Variants of a minibinder against a DUF458 domain-containing protein

Target, a DUF458 domain-containing protein: MKKINLEEVRDFIEAQTFESKIYIGCDSERIRIGQDWYADYVMAIVVHINGNNGCKIFGEVARERDYDQKKNKPRYRLMNEVYKVSDLYLKLADILEDRAVEVHLDINPDEMFGSNCVIHEAIGYIRGTCNVIPMVKPNAFAASYAAGKFKTLGDRKVG

Starting binder: QRAMELVIFVKMIYRMVFGEMKDEIDDFVDDFLKDPDSLTTEEFVDDFEELLKKEDPGVSIEYN

Co-folded model of the target and the binder:
């Protein structure tokens, strides 16, 4: 799988009006290869072109060794998702200024039991680097649902 | 070709674009997972693009 071509992404975003919305996300899945654990990190940049004009999607997968223990919370993998999303954002930050941007992390907070500070650390890192509150999959579903509800009503009527 | 990386990708994109996970994406993924080797990556992404076009006809996917 090829890496995301950031120059192509920049050129495409710069060609869009400021009404276009940008989504940057990372998710992952653990896989065992032999006696070692790996994680496949899936990264995406989505440019939703204003109104009924469609969207452009750029994607990449990176496989890396996963050092989380089976019985531990997925701290290593979660923070790597955070770092990968933040890196994409920072490399595009100059052109994302004044645009609507969302950051998505599909992490179940229940898998982070005893690690509420890890989830808070992840949220704090994204807020500090990307200046957005990330979308996080929840046991606190009502709070995430309320945020997603406003986004959904704003985004979905025309599509 | 890694079936699970494709599943992760399409689910994440679906959520970003539509703001929710409807049954159609779960059904789409489940059909693929019945025999993931029956489709190349390009064929799978083309099928996913057609799914998205039901809601946004102008969608295009650049996936490598």
């Amino acid at each position: 799988m090829k890496k995301i071509n950031l120059e192509e992404v920049r050129d495409f975003i710069e060609a869009q009006t400021f009404e276009s919305k940008i989504y940057i996300g990372c998710d992952s899945e653990r896989i065992r290869i032999g006696q070692d654990w790996y994680a496949d990190y899936v990264m995406a940049i989505v440019v939703h072109i204003n109104g009924n004009n469609g969207c452009k999607i750029f994607g990449e997968v990176a496989r890396e060794r996963d050092y989380d223990q089976k019985k531990n919370k997925p701290r290593y993998r979660l923070m790597n998702e955070v770092y990968k999303v933040s890196d994409l954002y920072l490399k595009l930050a100059d052109i994302l200024e004044d645009r609507a941007v969302e950051v998505h992390l599909d992490i179940n907070p229940d898998e982070m039991f005893g690690s509420n500070c890890v989830i808070h650390e992840a949220i704090g890192y994204i807020r500090g680097t990307c200046n957005v509150i990330p979308m996080v999959k929840p046991n606190a579903f009502a709070a995430s649902y309320a945020a997603g509800k406003f986004k959904t009503l704003g985004d979905r009527k025309v599509g | 070709q890694r079936a699970m990386e494709l599943v992760i990708f399409v689910k994440m994109i679906y959520r970003m674009v539509f703001g929710e996970m409807k049954d159609e994406i779960d059904d789409f993924v489940d059909d693929f997972l019945k025999d993931p080797d029956s489709l190349t990556t390009e064929e799978f992404v083309d099928d996913f693009e057609e799914l998205l076009k039901k809601e946004d006809p102008g969608v295009s996917i650049e996936y490598n």

All structures and binding outcomes here are computed predictions, not measurements.

1. Binder E5, in the first helix, rests against target V61 and lies near the negatively charged target D40, so what does E5T do? Computed binding goes up sharply. T5 keeps the V61 contact, and both touches and hydrogen-bonds to D40. Replacing a repelling charge with a small, neutral side chain probably explains the gain. This mutant becomes the template, the best design so far, on which further changes are made.

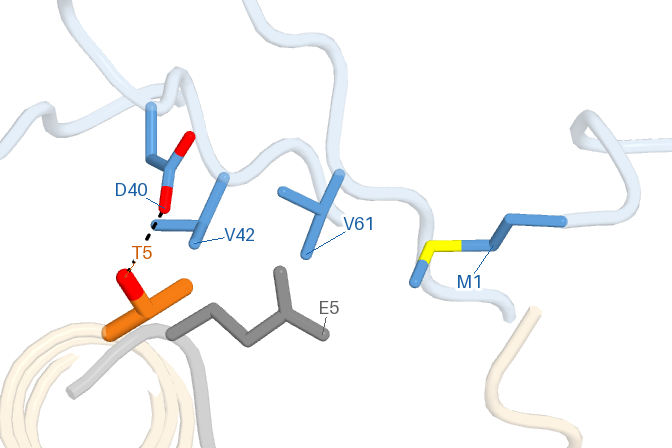
E5T beside target M1, D40, V42 and V61, with the old side chain gray, the new one orange and target residues blue. Dashes in these pictures mark polar contacts in a single prediction; the text goes by what most predictions agree on, which may be fewer bonds.

2. Binder R15 lies against target K137 and P138, sharing the lysine's positive charge. How does R15W fare? Computed binding goes down steeply, and the binder can no longer be placed reliably. The rigid ring may be too bulky here, outweighing any relief from repulsion.

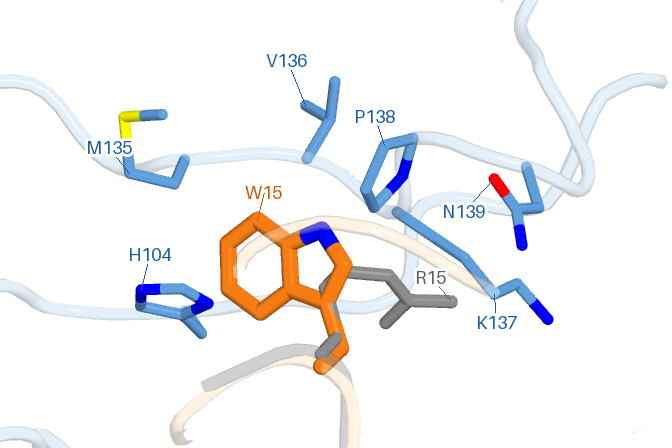
R15W laid onto the template's pose, with target H104, K137 and P138.

3. What follows from M12R, where the binder's methionine covers target strand residues G25, C26, V42 and M43? Computed binding goes down. R12 forms a salt bridge with target D27 but gives up the old contacts, suggesting that a charge pair cannot repay the lost nonpolar packing.

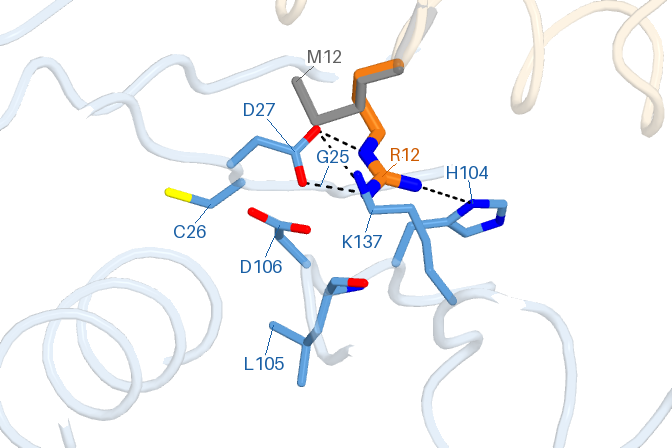
M12R with target G25, C26 and D27.

4. Binder F9 sits on target V42 and G59, while binder loop residue E20 has no lasting partner. What happens with F9R+E20D? Computed binding goes far down, leaving no dependable model of the complex. A charge forced onto a nonpolar patch is the likelier cause, though the two changes are not tested apart.

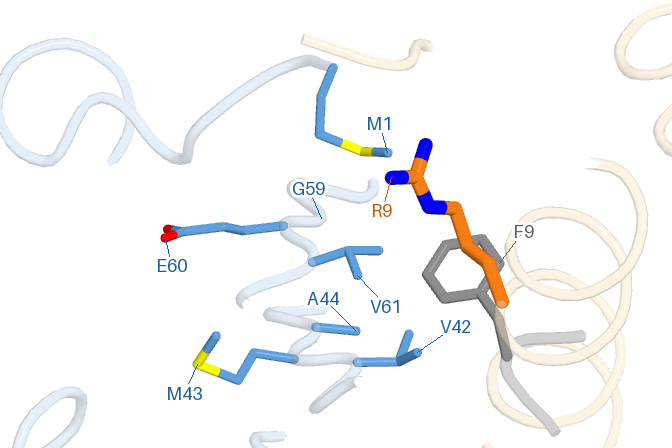
F9R with target V42, G59 and V61.

5. Binder I13 touches target I57. In the binder's strand, E62 pairs its backbone with target I57 and G59 and forms a salt bridge with target K56, near the like-charged target E8. What does I13L+E62F bring? Computed binding goes down. L13 still meets I57, and F62 keeps the backbone pairing while trading the salt bridge for packing against target K56 and F58. Either leucine's shape or the new ring could be responsible.

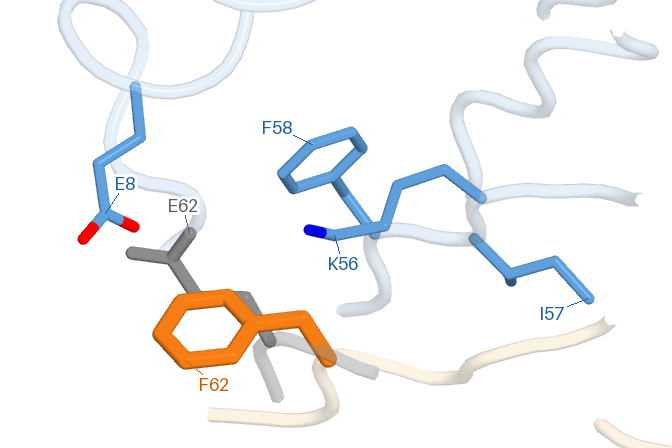
E62F with target E8, K56, I57 and F58.

6. How does E62D alone compare, shortening the binder side chain that reaches target K56? Computed binding stays about level. D62 loses the salt bridge, remains near target E8 and keeps both backbone partners. The bridge therefore seems to contribute little, and the template retains E62.

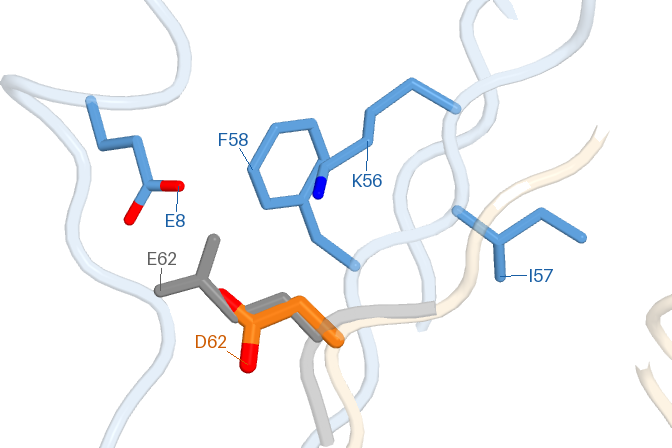
E62D with target E8, K56, I57 and F58.

7. What if I13V trims one carbon from the binder residue resting on target I57? Computed binding goes up. V13 touches target V46 as well as I57. Elsewhere, binder M16 gains target I24, and binder T5 gains target V42 while losing its hydrogen bond to D40. The smaller residue may let the helix settle better against the target's strands. I13V joins E5T in the template.

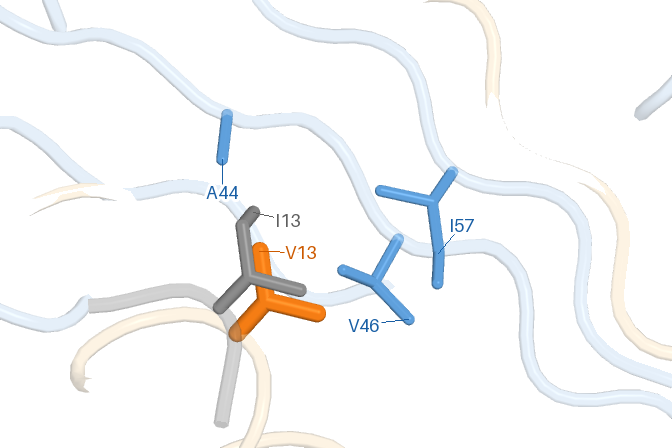
I13V with target A44, V46 and I57.

8. Binder V29, in the second helix, makes no consistent contact with the target. What is the effect of V29F? It sends computed binding down. F29 finds no partner either, but contacts shift along the first helix: binder M12 and V17 gain some, while T5 and M16 lose some. The larger residue might disturb the binder's own packing, although the contacts offer no direct explanation.

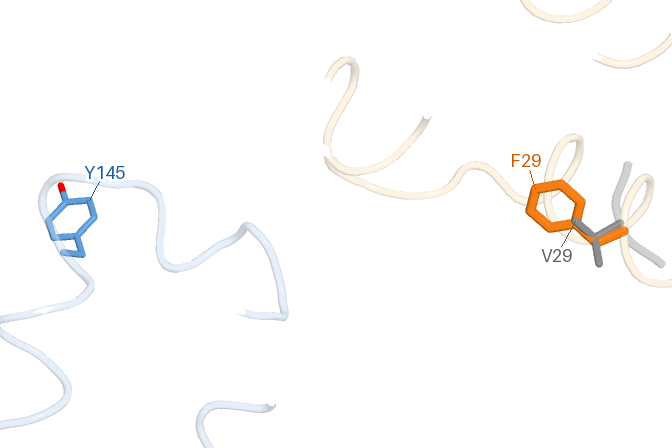
V29F with target Y145.

9. Binder M16 reaches target Y23, I24, V46 and H104. Where does M16V take the design? Computed binding goes down. V16 holds only Y23 and V46, while binder M12 loses target M43 and binder V13 loses target V46. A short, branched side chain apparently fills this site less well than flexible methionine.

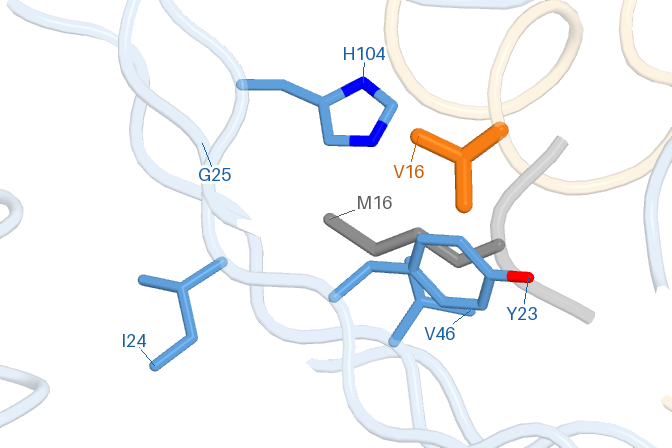
M16V with target Y23, I24, V46 and H104.

10. What comes of D23E, at a position in the binder's second helix with no regular target partner? Computed binding is essentially unchanged. E23 also stays clear of the target, and keeping the same charge outside the interface probably alters little. The template keeps D23.

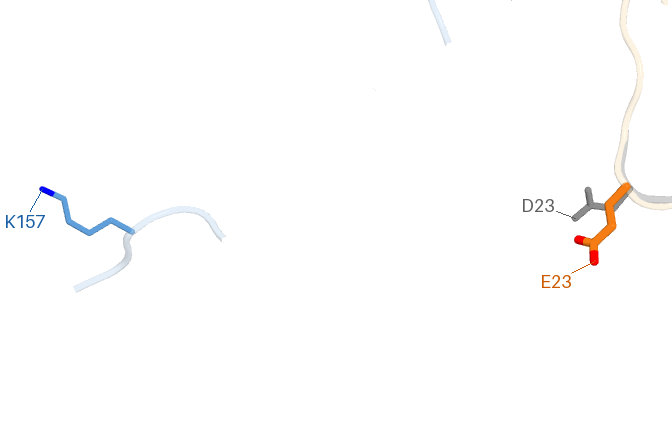
D23E with target K157.

11. Binder K11 leans on target F141, so how does K11I turn out? Computed binding goes down. I11 meets target A142 and Y145 instead, and binder M4, V7 and I8 pick up contacts in that same region. Meanwhile, I8 loses target E29 and binder M16 loses target I24. The new contacts may come at the cost of the helix's fit against the strands.

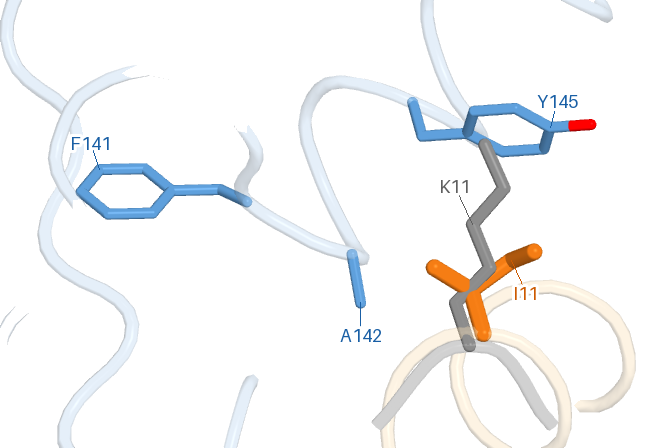
K11I with target F141, A142 and Y145.

12. Binder Q1 touches target I31 and hydrogen-bonds to target D40, while binder loop residue G19 has no stable contact. What does Q1S+G19E do? Computed binding goes up. S1 makes a backbone hydrogen bond to target E29, and E19 remains unpartnered. Binder V17 gains target Y23, H48 and C55, although binder I8, M12 and V13 lose target E29, M43 and V46, respectively. Better seating of the helix's far end may help, but neither change can be credited alone. Both enter the template.

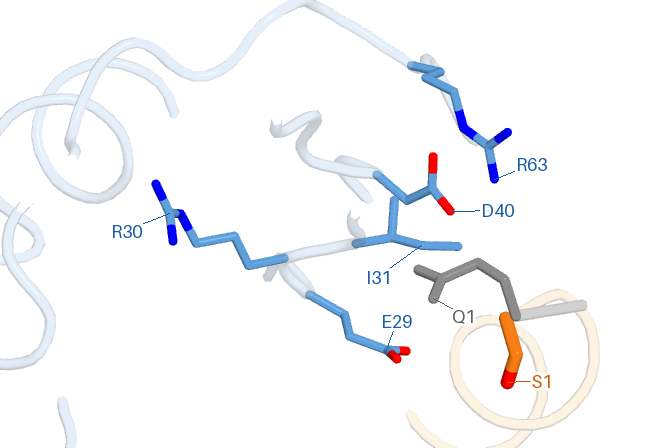
Q1S with target E29, I31 and D40.

13. With binder M16 still against target Y23, I24, V46 and H104, what is the result of M16I? Computed binding goes down by a wide margin. I16 loses only I24, which hardly explains so large an effect. Isoleucine and valine both branch next to the backbone, so this site may need methionine's slender shape as well as its nonpolar character.

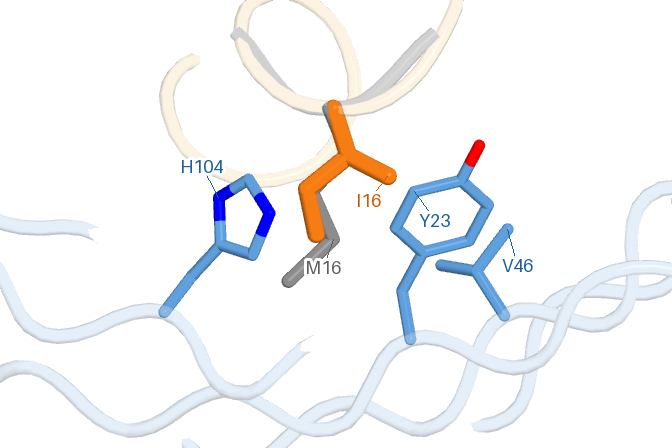
M16I with target Y23, V46 and H104, the old binder laid onto the new pose.

14. Binder G58, in a loop, only grazes target G54 and C55. How does G58Y perform? Computed binding holds roughly steady. Y58 rests against target N53, a loop contact that seems to offer little net benefit, and the template keeps its glycine.

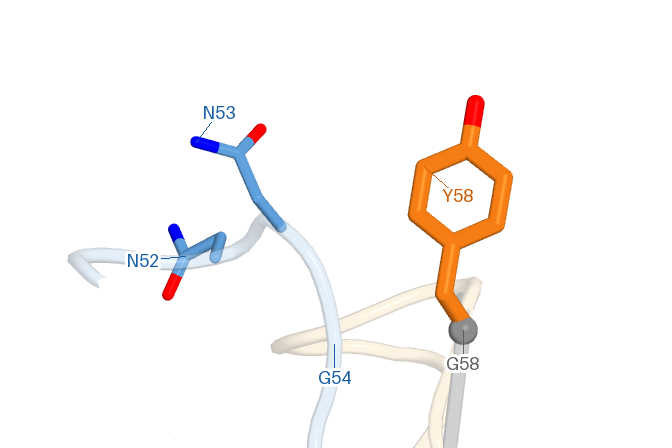
G58Y with target N52, N53 and G54.

15. What about S1D, at the binder residue that makes a backbone hydrogen bond to target E29? There is no appreciable shift in computed binding. D1 loses that bond and merely brushes target I31, D40 and R63, which suggests the bond is dispensable. S1 stays in the template.

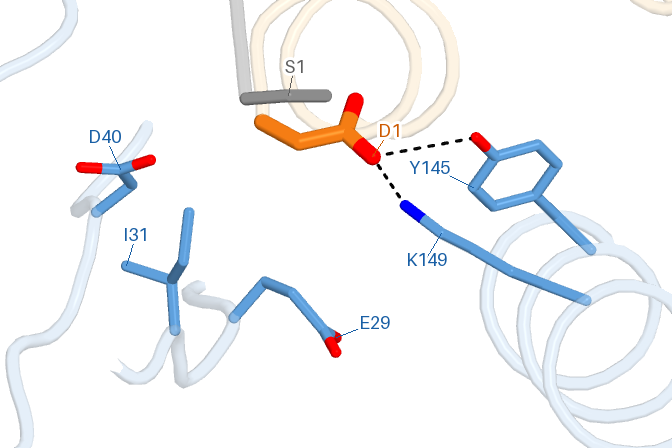
S1D with target E29, I31 and D40.

16. Binder D56 nestles against target N52 and G54 and hydrogen-bonds to the G54 backbone, while binder I61 touches target I57. What does D56H+I61L yield? Computed binding goes down. H56 only skims target N53, whereas L61 keeps I57. Binder F18 gains I57, and binder V17 loses target C55. Losing the aspartate's hold on the loop is a plausible cause, but I61L may also contribute.

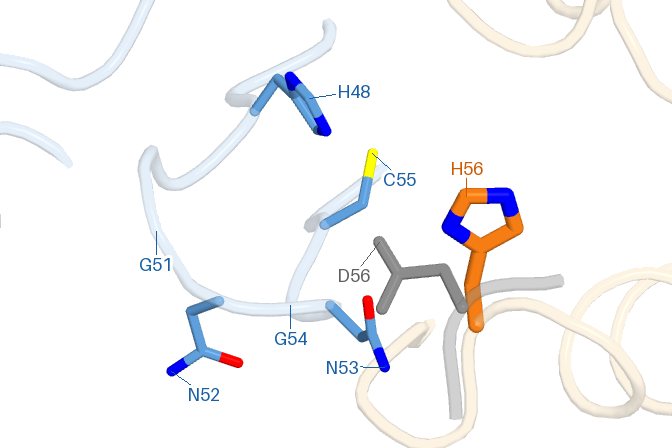
D56H with target N52, N53 and G54.

The best design overall is mutant 12, which carries Q1S+E5T+I13V+G19E. Its computed binding is far above that of the starting binder, and its interface is predicted with confidence.

Final binder: SRAMTLVIFVKMVYRMVFEEMKDEIDDFVDDFLKDPDSLTTEEFVDDFEELLKKEDPGVSIEYN

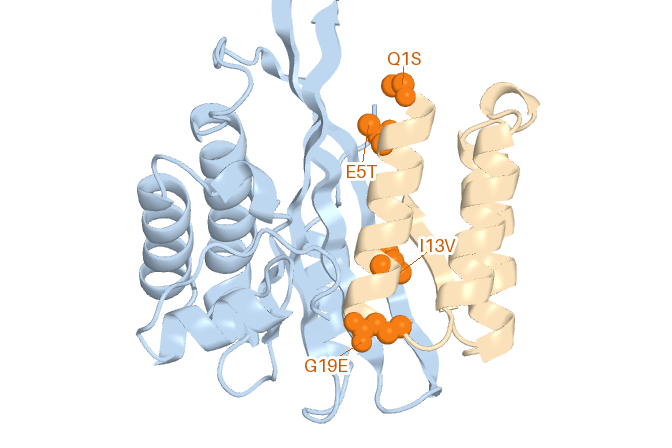
The final complex, with the target pale blue, the binder pale orange and the side chains that differ from the start as orange spheres.

The predictions favor a binder that lays a largely nonpolar helix face across the target's strands. Binder I8, F9 and M12 gather around target V42, binder V13 sits on target I57, and binder M16 and V17 meet around target Y23. Methionine is preferred over the replacements tried at positions 12 and 16, and compact valine suits position 13. At position 5, beside target D40, small, neutral threonine does far better than glutamate.

The models also pair the backbone of binder S60, E62 and N64 with the target strand from C55 to G59, while binder D56 holds the neighboring loop. Either acidic residue serves at binder position 62, and positions 1, 23 and 58 tolerate the single changes tried. On the binder, the predictions argue against a negative charge at 5, arginine at 12 and probably at 9, valine or isoleucine at 16, isoleucine at 11, and large aromatic rings at 15 or 29. They favor preserving the helix's fit on the strands over simply adding contacts around it.